# Editing a nanobody against an Aliamphritea ester cyclase

The target is an ester cyclase from Aliamphritea, or possibly one domain of it.

Target sequence: MFLTKQFNKSATLLTTTAAAMILSTNALALSVEEGGAIVKPFYDFLSNPTDTRQADKARQSFHSDWQSFYDNSGSKNLDQTIETLSGIGQLIPDLNWEIKDIKIAGDTVIVRGEATGTPAGDFFGVAHSGNSFKIMSIDMHTVEDGKVKTSYHIEDWATAMRQLSQAK

Starting nanobody, numbered sequentially along the chain: DVQLVESGGGLVQPGGSLRLSCAASESISRFLVMAWYRQGPGEQRELVAVISNRGRTFYADSVKGRFTISRDNAKNMVYLLMSNLRPEDTAVYYCNRKAKEPWGQGTQVTVSS

A model of the two together, with the target as the first chain:
């Protein structure tokens, strides 16, 4: 009677604990908090794109062979992306890129952003006027081993061109 | 912040050339980009040319083919070679790395009519 109680209790506890621990450790999707932490340094850089320290922090979020797809046929690597964005930062000194929402689809971090700025020269063929833009962006970042491997992105530059073209 | 001092401006006839210089108080090899801006009388300050730390350049359409930006990291210098100057190029020229305050005193370029 006494030995039977101890044996059944010990065996049940070990089996239940092992199964629960195995099942609980099998979460495969990123959380919003994890995804946000991975990508945030890039959006900090987008808001300060001439800042070398912010660029260096953003690089740490990406694989060395990261590719950024900005349309159906074109991509940039990390060096090309940082170079292009630093030039845009000279043209748009008040560029700000705010994260508005983050969604997770498995290993993919989906960011809805809002970009604002006042170009200090001609932009997309629109004459310098001192007008500002406020546009939406959508970015899809696929993560491997805690770093972004590929990104697909669209920005509403057509709306920016209309906003910049408005008569004062 | 890094101090940037512009020089090399002056009075020149239309079609002439000038070379502007920007001396930095620190090594410019650490800067992601350097740029020249200009501001004419009663005008907004506008971007003229950009050079990245990798040597890629961008020019405003109004100066493309006439102006050349370059950098010499060993001397901590950024240059703007201006050729075929026009009266509309008359402005105070500034260099900057952040596109923000602080701005230097600039250097005056005047293209006589």
């Amino acid at each position: 009677m006494f030995l039977t109680k101890q044996f059944n209790k010990s065996a049940t506890l070990l089996t239940t604990t092992a199964a629960a621990m195995i099942l609980s450790t099998n979460a495969l999707a990123l959380s919003v908090e994890e995804g946000g932490a991975i990508v945030k340094p890039f959006y900090d850089f987008l808001s300060n794109p001439t800042d070398t320290r912010q660029a260096d922090k953003a690089r740490q979020s990406f694989h060395s062979d990261w590719q950024s797809f900005y349309d159906n046929s074109g991509s940039k690597n990390l060096d090309q992306t940082i170079e292009t964005l630093s030039g845009i930062g000279q043209l748009i000194p008040d560029l700000n890129w705010e994260i508005k929402d983050i969604k997770i689809a498995g290993d993919t971090v989906i960011v809805r952003g809002e970009a604002t700025g006042t170009p200090a020269g001609d932009f997309f063929g629109v004459a310098h006027s001192g007008n500002s833009f406020k546009i939406m962006s959508i970015d899809m970042h696929t993560v491997e081993d805690g770093k972004v491997k590929t990104s697909y992105h669209i920005e509403d530059w057509a709306t920016a061109m209309r906003q910049l073209s408005q008569a004062k | 912040d890094v101090q940037l001092v512009e020089s090399g401006g002056g009075l020149v006839q239309p079609g002439g050339s000038l070379r502007l210089s920007c001396a930095a108080s620190e090594s410019i090899s650490r800067f992601l980009v350097m740029a020249w801006y200009r501001q004419g009388p009663g005008e907004q300050r506008e971007l003229v040319a950009v050079i990245s730390n990798r040597g890629r350049t961008f020019y405003a359409d109004s100066v493309k083919g006439r102006f050349t930006i370059s950098r010499d990291n060993a001397k901590n210098m950024v240059y703007l070679l201006m050729s075929n100057l026009r009266p509309e190029d008359t402005a105070v020229y500034y260099c900057n790395r952040k596109a923000k305050e602080p701005w230097g005193q600039g250097t005056q370029v005047t293209v006589s009519s």

All structures and binding outcomes here come from a model, and none has been measured.

## CDR2 and CDR3 at the target surface

Step 1 edits the binder at S52K, R97Q and K98F, and I'd call the trio a heavy loser for predicted binding. In the starting design, S52 in CDR2 hydrogen-bonds to target E83. In CDR3, the R97 backbone bonds to target Q90, while K98 only grazes target T50 and Q90. The variant has no reliable pose, so its contacts are unknown. Lysine might seem a natural partner for E83, but three simultaneous edits hide its own effect. The starting design stays.

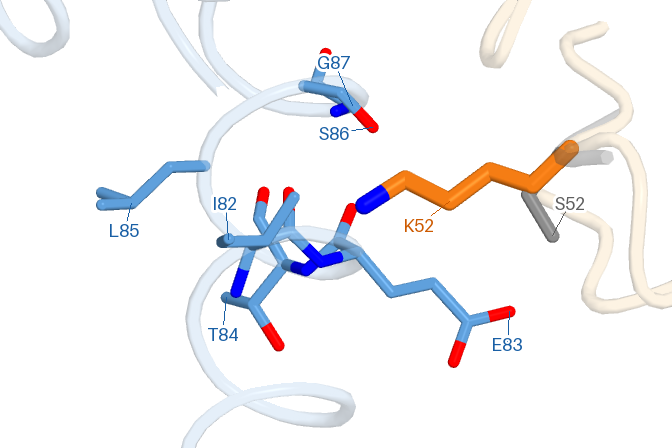
Binder S52K near target E83, S86 and G87, laid onto the earlier pose, with the old side chain gray, the new one orange and target residues blue. Throughout, dashed lines are the polar contacts of just the one model drawn; only those that persist from model to model count as bonds in the text.

Step 2 tries N96F alone, and my read is a large loss in predicted affinity. Binder N96, in CDR3, hardly reaches target Q90, yet with phenylalanine there the model cannot place the binder with confidence. So faint a contact does not explain the result, though the ring may crowd Q90 or disturb the base of the loop. The edit is dropped.

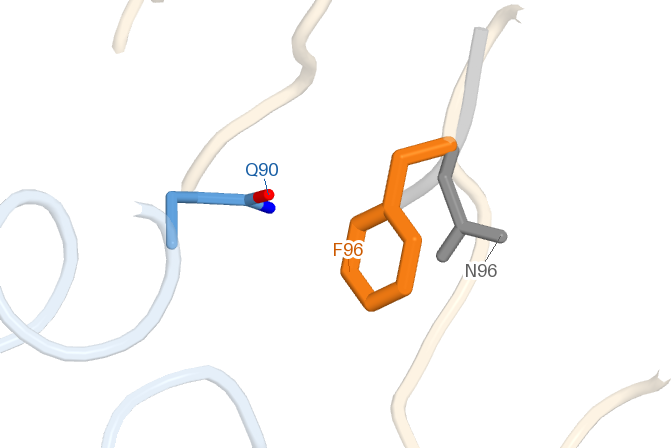
Binder N96F beside target Q90, overlaid on the earlier pose.

## CDR1 against the target helices

Step 3 combines L32I, V33I and K100L, after which the binder is expected to hold the target far less tightly. In CDR1, L32 rests against target F45, I82 and S86, and V33 against target T50, S86 and Q90. K100, in CDR3, hydrogen-bonds to the backbone of target P93, which a leucine side chain cannot do. No dependable pose emerges to show which edit matters, and all three are discarded.

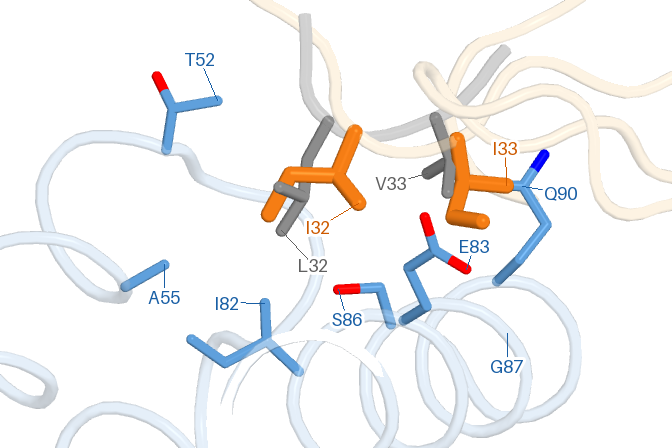
Binder L32I and V33I among target T52, I82, S86 and Q90.

For step 4, L32D, the predicted outcome is a large loss of affinity. The variant has no trustworthy pose, but the lone edit allows a simple inference. Binder L32 covers the nonpolar side chains of target F45 and I82, and aspartate would bring a charge that is costly to remove from water. Leucine stays.

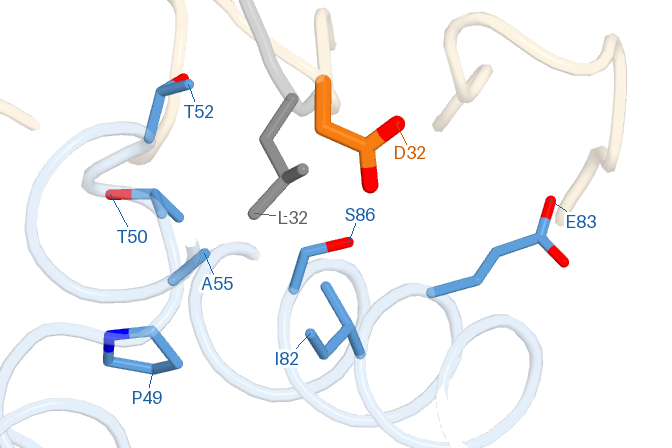
Binder L32D near target T50, T52, I82 and S86, placed on the earlier pose.

## Contacts around target E83, Q90 and P93

Step 5 brings R54Y, N96E and K100N, and I'd call this set a big loser for modelled binding. Binder R54, in CDR2, lies against target E83, N96 is close to target Q90, and K100 reaches the backbone of target P93. The edits remove two positive charges, add a negative one and shorten the reach of position 100. Any of these could matter, and no convincing pose separates them. None is kept.

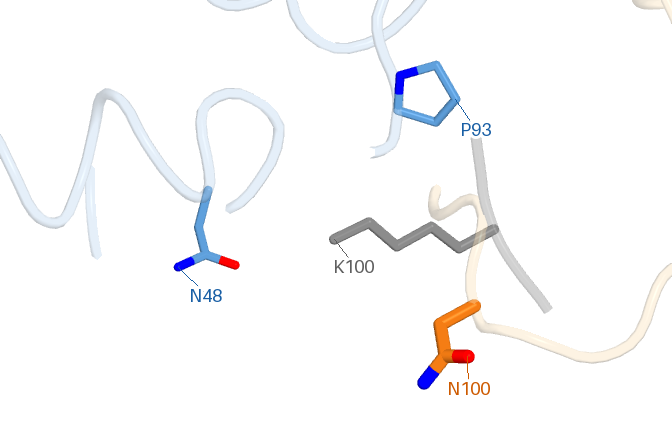
Binder K100N near target N48 and P93, superimposed on the earlier pose.

Step 6 makes F31N, K98G and K100R, and my read is a large gain in predicted affinity. Binder position 31 still just brushes target T52, and position 98 target T50 and Q90. The clearest change is at 100: where lysine bonded to the backbone of target P93, arginine bonds to those of target S47 and L95. Its broad, charged tip is well suited to bridging backbone carbonyls.

Nearby, binder Y37 gains packing on target Q90, binder N96 bonds to Q90, and the A99 backbone bonds to target T50. Binder R97 and A99 each give up a contact with Q90. Glycine may let CDR3 settle differently, but credit belongs to the group, which becomes the best design so far.

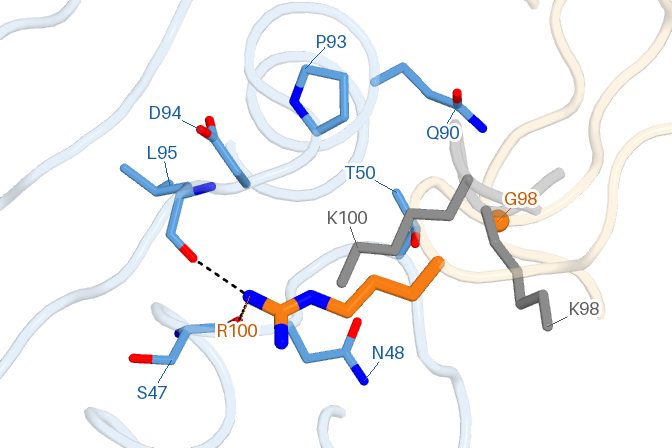
Binder K100R and K98G with target S47, T50, Q90, P93 and L95.

Step 7 applies V50T, S52Y and A99F, and the binder is then predicted to bind much more weakly than the best design so far. Binder V50 sits against target Q90, S52 bonds to target E83, and A99 lies on target P93 while its backbone bonds to target T50. Two small residues become rings and a nonpolar one gains a hydroxyl. With no credible pose, the cause remains open, and the set is dropped.

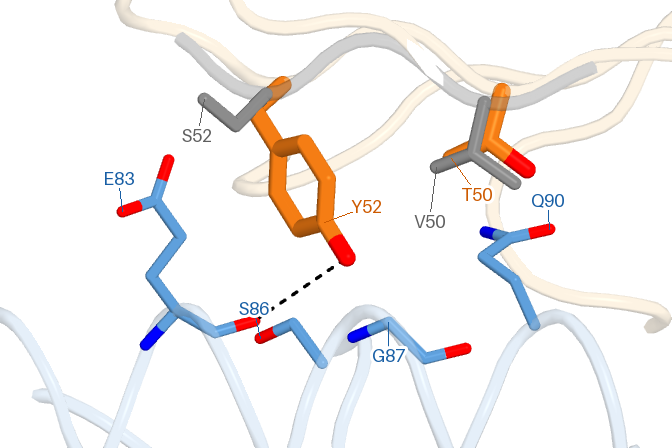
Binder S52Y and V50T facing target E83, S86, G87 and Q90.

For step 8, V33Q with R54K, the predicted outcome is a steep loss of affinity. Binder V33 fits against target T50, S86 and Q90, where the longer glutamine may lack room. Lysine at 54 preserves the positive charge beside target E83 and looks the milder edit. The pose is too uncertain to confirm that, and neither is kept.

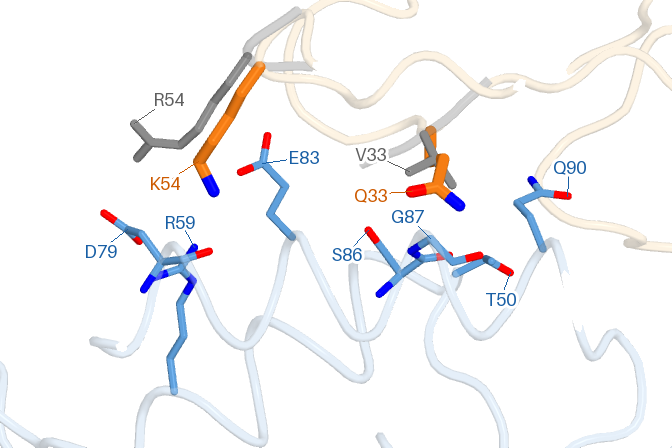
Binder V33Q and R54K near target T50, E83, S86 and Q90, set onto the earlier pose.

Step 9 pairs S52F with E101S, and I'd call it a winner for predicted binding. Binder position 52 trades its hydrogen bond to target E83 for packing on both E83 and G87. A glycine in a helix leaves an exposed patch that a flat ring can cover. Binder R56 stops packing on E83, and binder N96 loses its bond to target Q90.

Position 101, in CDR3, has no lasting target contact before or after, so the ring is the likelier cause, although it is not tested alone. This also cautions against blaming ring size for step 7. Both edits are carried forward.

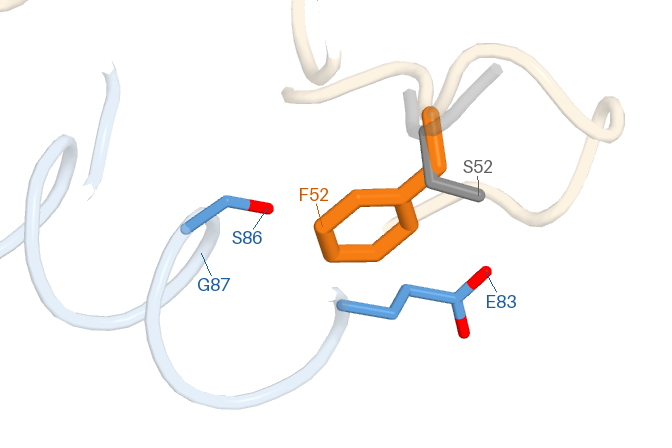
Binder S52F next to target E83, S86 and G87.

## CDR3 between two target loops

Step 10 is R100T, and my read is a sharp drop in predicted affinity. Binder R100 bonds to the backbones of target S47 and L95 and leans on target N48. Threonine is uncharged and probably much too short to span those loops, and the variant finds no secure pose. The leucine and asparagine tried earlier also lack that reach and charge. Arginine stays.

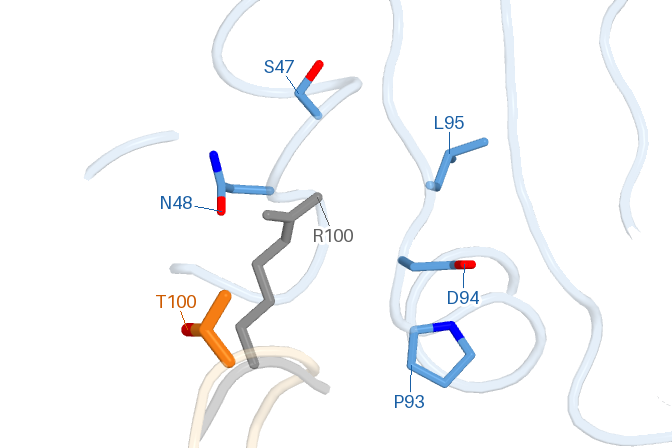
Binder R100T near target S47, N48, P93 and L95.

Following step 11, G98S, the binder is expected to bind far less tightly. Binder G98 has only glancing contact with target T50 and Q90. Serine adds a hydrogen bond to T50, while binder L32 loses its packing on target T52. These contacts hardly account for so large a loss. The loop may need a backbone shape or a close approach that glycine allows best, so an extra hydrogen bond need not be a gain. The edit is dropped.

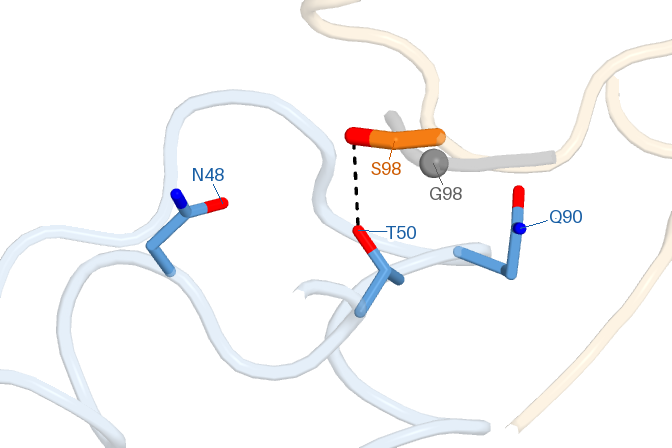
Binder G98S beside target N48, T50 and Q90.

For step 12, G98L, the predicted outcome is again a large loss of affinity, now without a reliable pose. Leucine offers nonpolar bulk near target T50 and Q90 where serine offered a small polar group. Since both fare badly, the likely advantage of binder G98 is having no side chain. The starting lysine shows that one can be accommodated, though in a design predicted to be much weaker. Glycine stays.

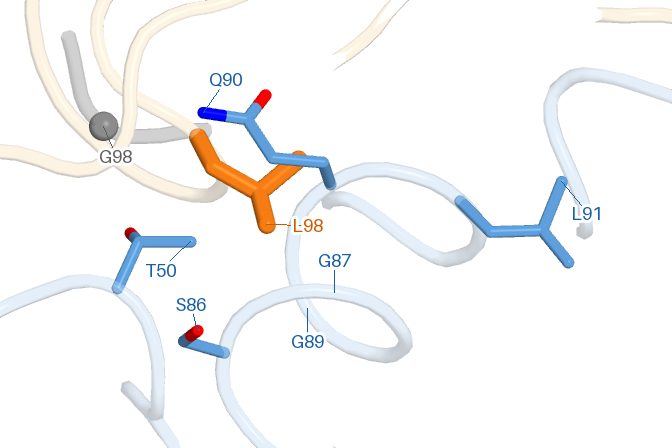
Binder G98L near target T50, S86 and Q90, overlaid on the earlier pose.

## CDR1 beside target T52 and S86

Step 13 joins N31R and L32V, and I'd call the pair a major loser for computed binding. Binder N31 only skims target T52, while L32 nestles against target T52, I82 and S86. The shorter valine may leave that patch underfilled, or arginine may be awkward at 31. The model gives no firm pose to decide between them, and both edits are discarded.

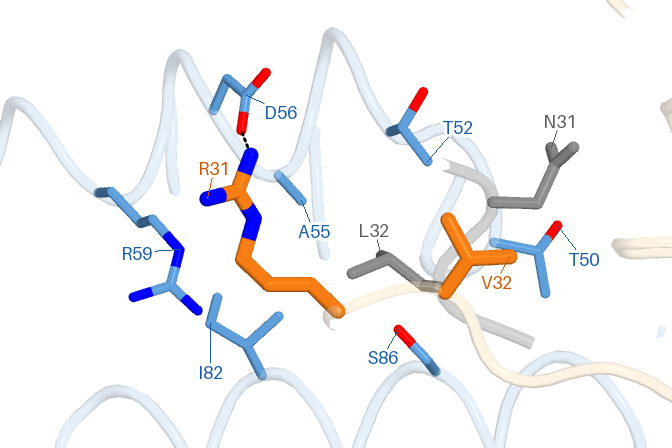
Binder L32V and N31R near target T50, T52, I82 and S86.

Step 14 tries V33S, and my read is a gain in predicted affinity. Binder V33 presses on target T50, S86 and Q90, all polar residues. Serine hydrogen-bonds to Q90, although binder Y37 loses its packing there. A small polar side chain seems to suit this spot, consistent with the poor showing of the sets containing the larger isoleucine and glutamine. V33S joins the best design so far.

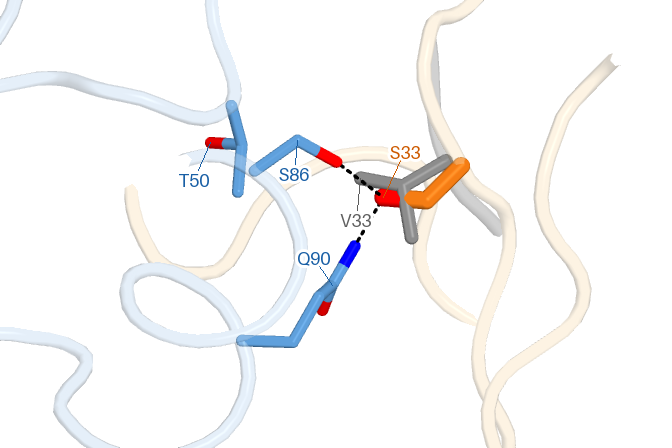
Binder V33S with target T50, S86 and Q90.

## CDR1 and CDR2 around target E83 and T52

Following step 15, with L32I, F52I and R54S, the binder is expected to bind about as tightly as the best design so far. At binder position 32, packing shifts from target T52, I82 and S86 to target E83 and S86. I52 keeps contact with E83 but misses target G87. S54 bonds to E83, which R54 now scarcely touches.

Gains and losses may cancel. Still, isoleucine is tolerated at 32 in this setting, so it may not have caused the loss in step 3. The set is not adopted.

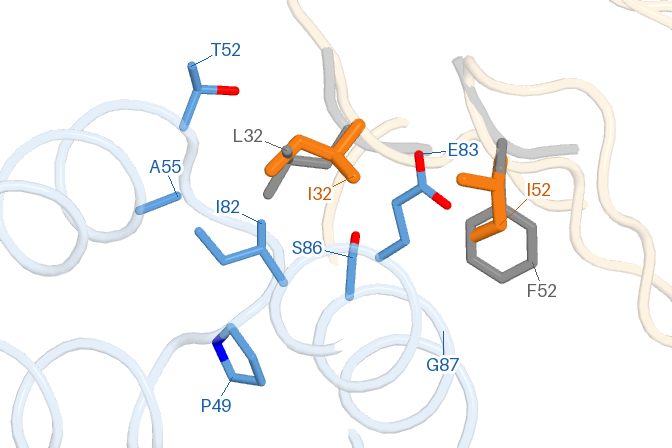
Binder L32I and F52I among target T52, I82, E83, S86 and G87.

For step 16, R54S alone, the predicted outcome is essentially no change in affinity. Binder S54 again forms a hydrogen bond to target E83, while framework residue Q44 loses contact with target H128. An exposed hydrogen bond often just replaces one made with water, which may be why this one adds little. R54 stays.

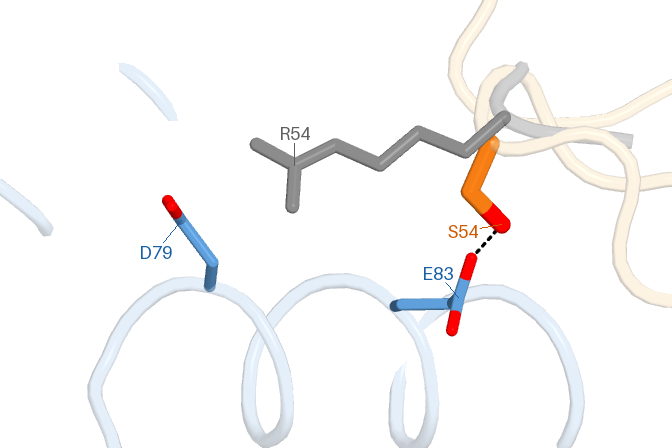
Binder R54S near target D79 and E83.

Step 17 makes N31F, and I'd call it a winner for predicted binding. The restored phenylalanine only brushes target T50, D51 and T52, but its neighbours gain hydrogen bonds. The backbones of binder R30 and L32 pair with those of target T52 and T50, and S33 bonds to the backbone of target S86. Binder D61 no longer sits close to the like-charged target D122, while packing of binder Q44 on target H128 and of A99 on target P93 is lost.

The ring probably helps by shaping CDR1. The result also suggests that the gain in step 6 came from the CDR3 edits, despite F31N. The edit is kept.

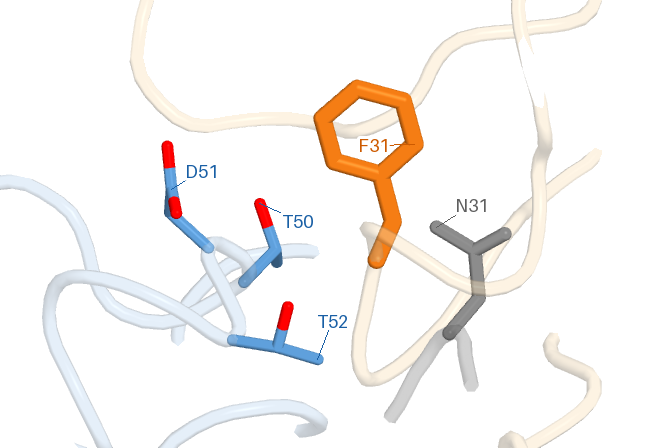
Binder N31F alongside target T50, D51 and T52.

Step 18 is F52W, and my read is no real difference in predicted affinity. Binder W52 keeps the packing on target E83 and G87 and adds hydrogen bonds to the E83 backbone and to target S86. Binder S33, however, loses its packing on S86. The larger ring may merely exchange one benefit for another, and F52 stays.

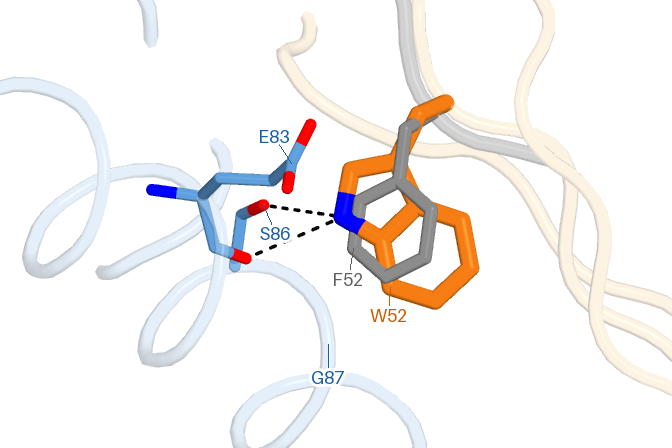
Binder F52W against target E83, S86 and G87.

## What this target wants from a binder

The best design overall comes from step 17 and differs from the start by V33S, S52F, K98G, K100R and E101S. It has a confidently modelled interface and is predicted to bind far better than the starting nanobody.

Final sequence: DVQLVESGGGLVQPGGSLRLSCAASESISRFLSMAWYRQGPGEQRELVAVIFNRGRTFYADSVKGRFTISRDNAKNMVYLLMSNLRPEDTAVYYCNRGARSPWGQGTQVTVSS

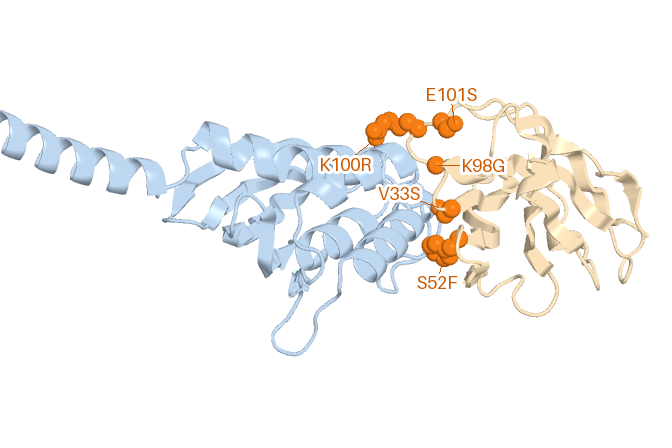
The whole final complex, with the target pale blue, the binder pale orange and the side chains that differ from the start as orange spheres.

The predictions favor a binder that surrounds target Q90. Binder S33, Y37 and the R97 backbone hydrogen-bond to it, while A35, L47 and V50 pack against it. Of these, position 33 improves with a small polar side chain.

In CDR1, they favor phenylalanine at 31 and a nonpolar residue of leucine's size at 32, covering target F45 and I82. In CDR2, a large nonpolar or aromatic residue at 52 suits the surface by target E83 and G87, with phenylalanine sufficient. Binder R56 supplies a salt bridge to E83, and position 54 accepts arginine or serine. In CDR3, they favor glycine at 98 and arginine at 100, reaching the backbones of target S47 and L95.

The predictions argue against a negative charge at binder position 32, a bulky ring at 96, a side chain at 98 and a short residue at 100. They also give no reason to pursue hydrogen bonds for their own sake, since those added at 52 and 54 bring no predicted gain and the one at 98 accompanies a large predicted loss.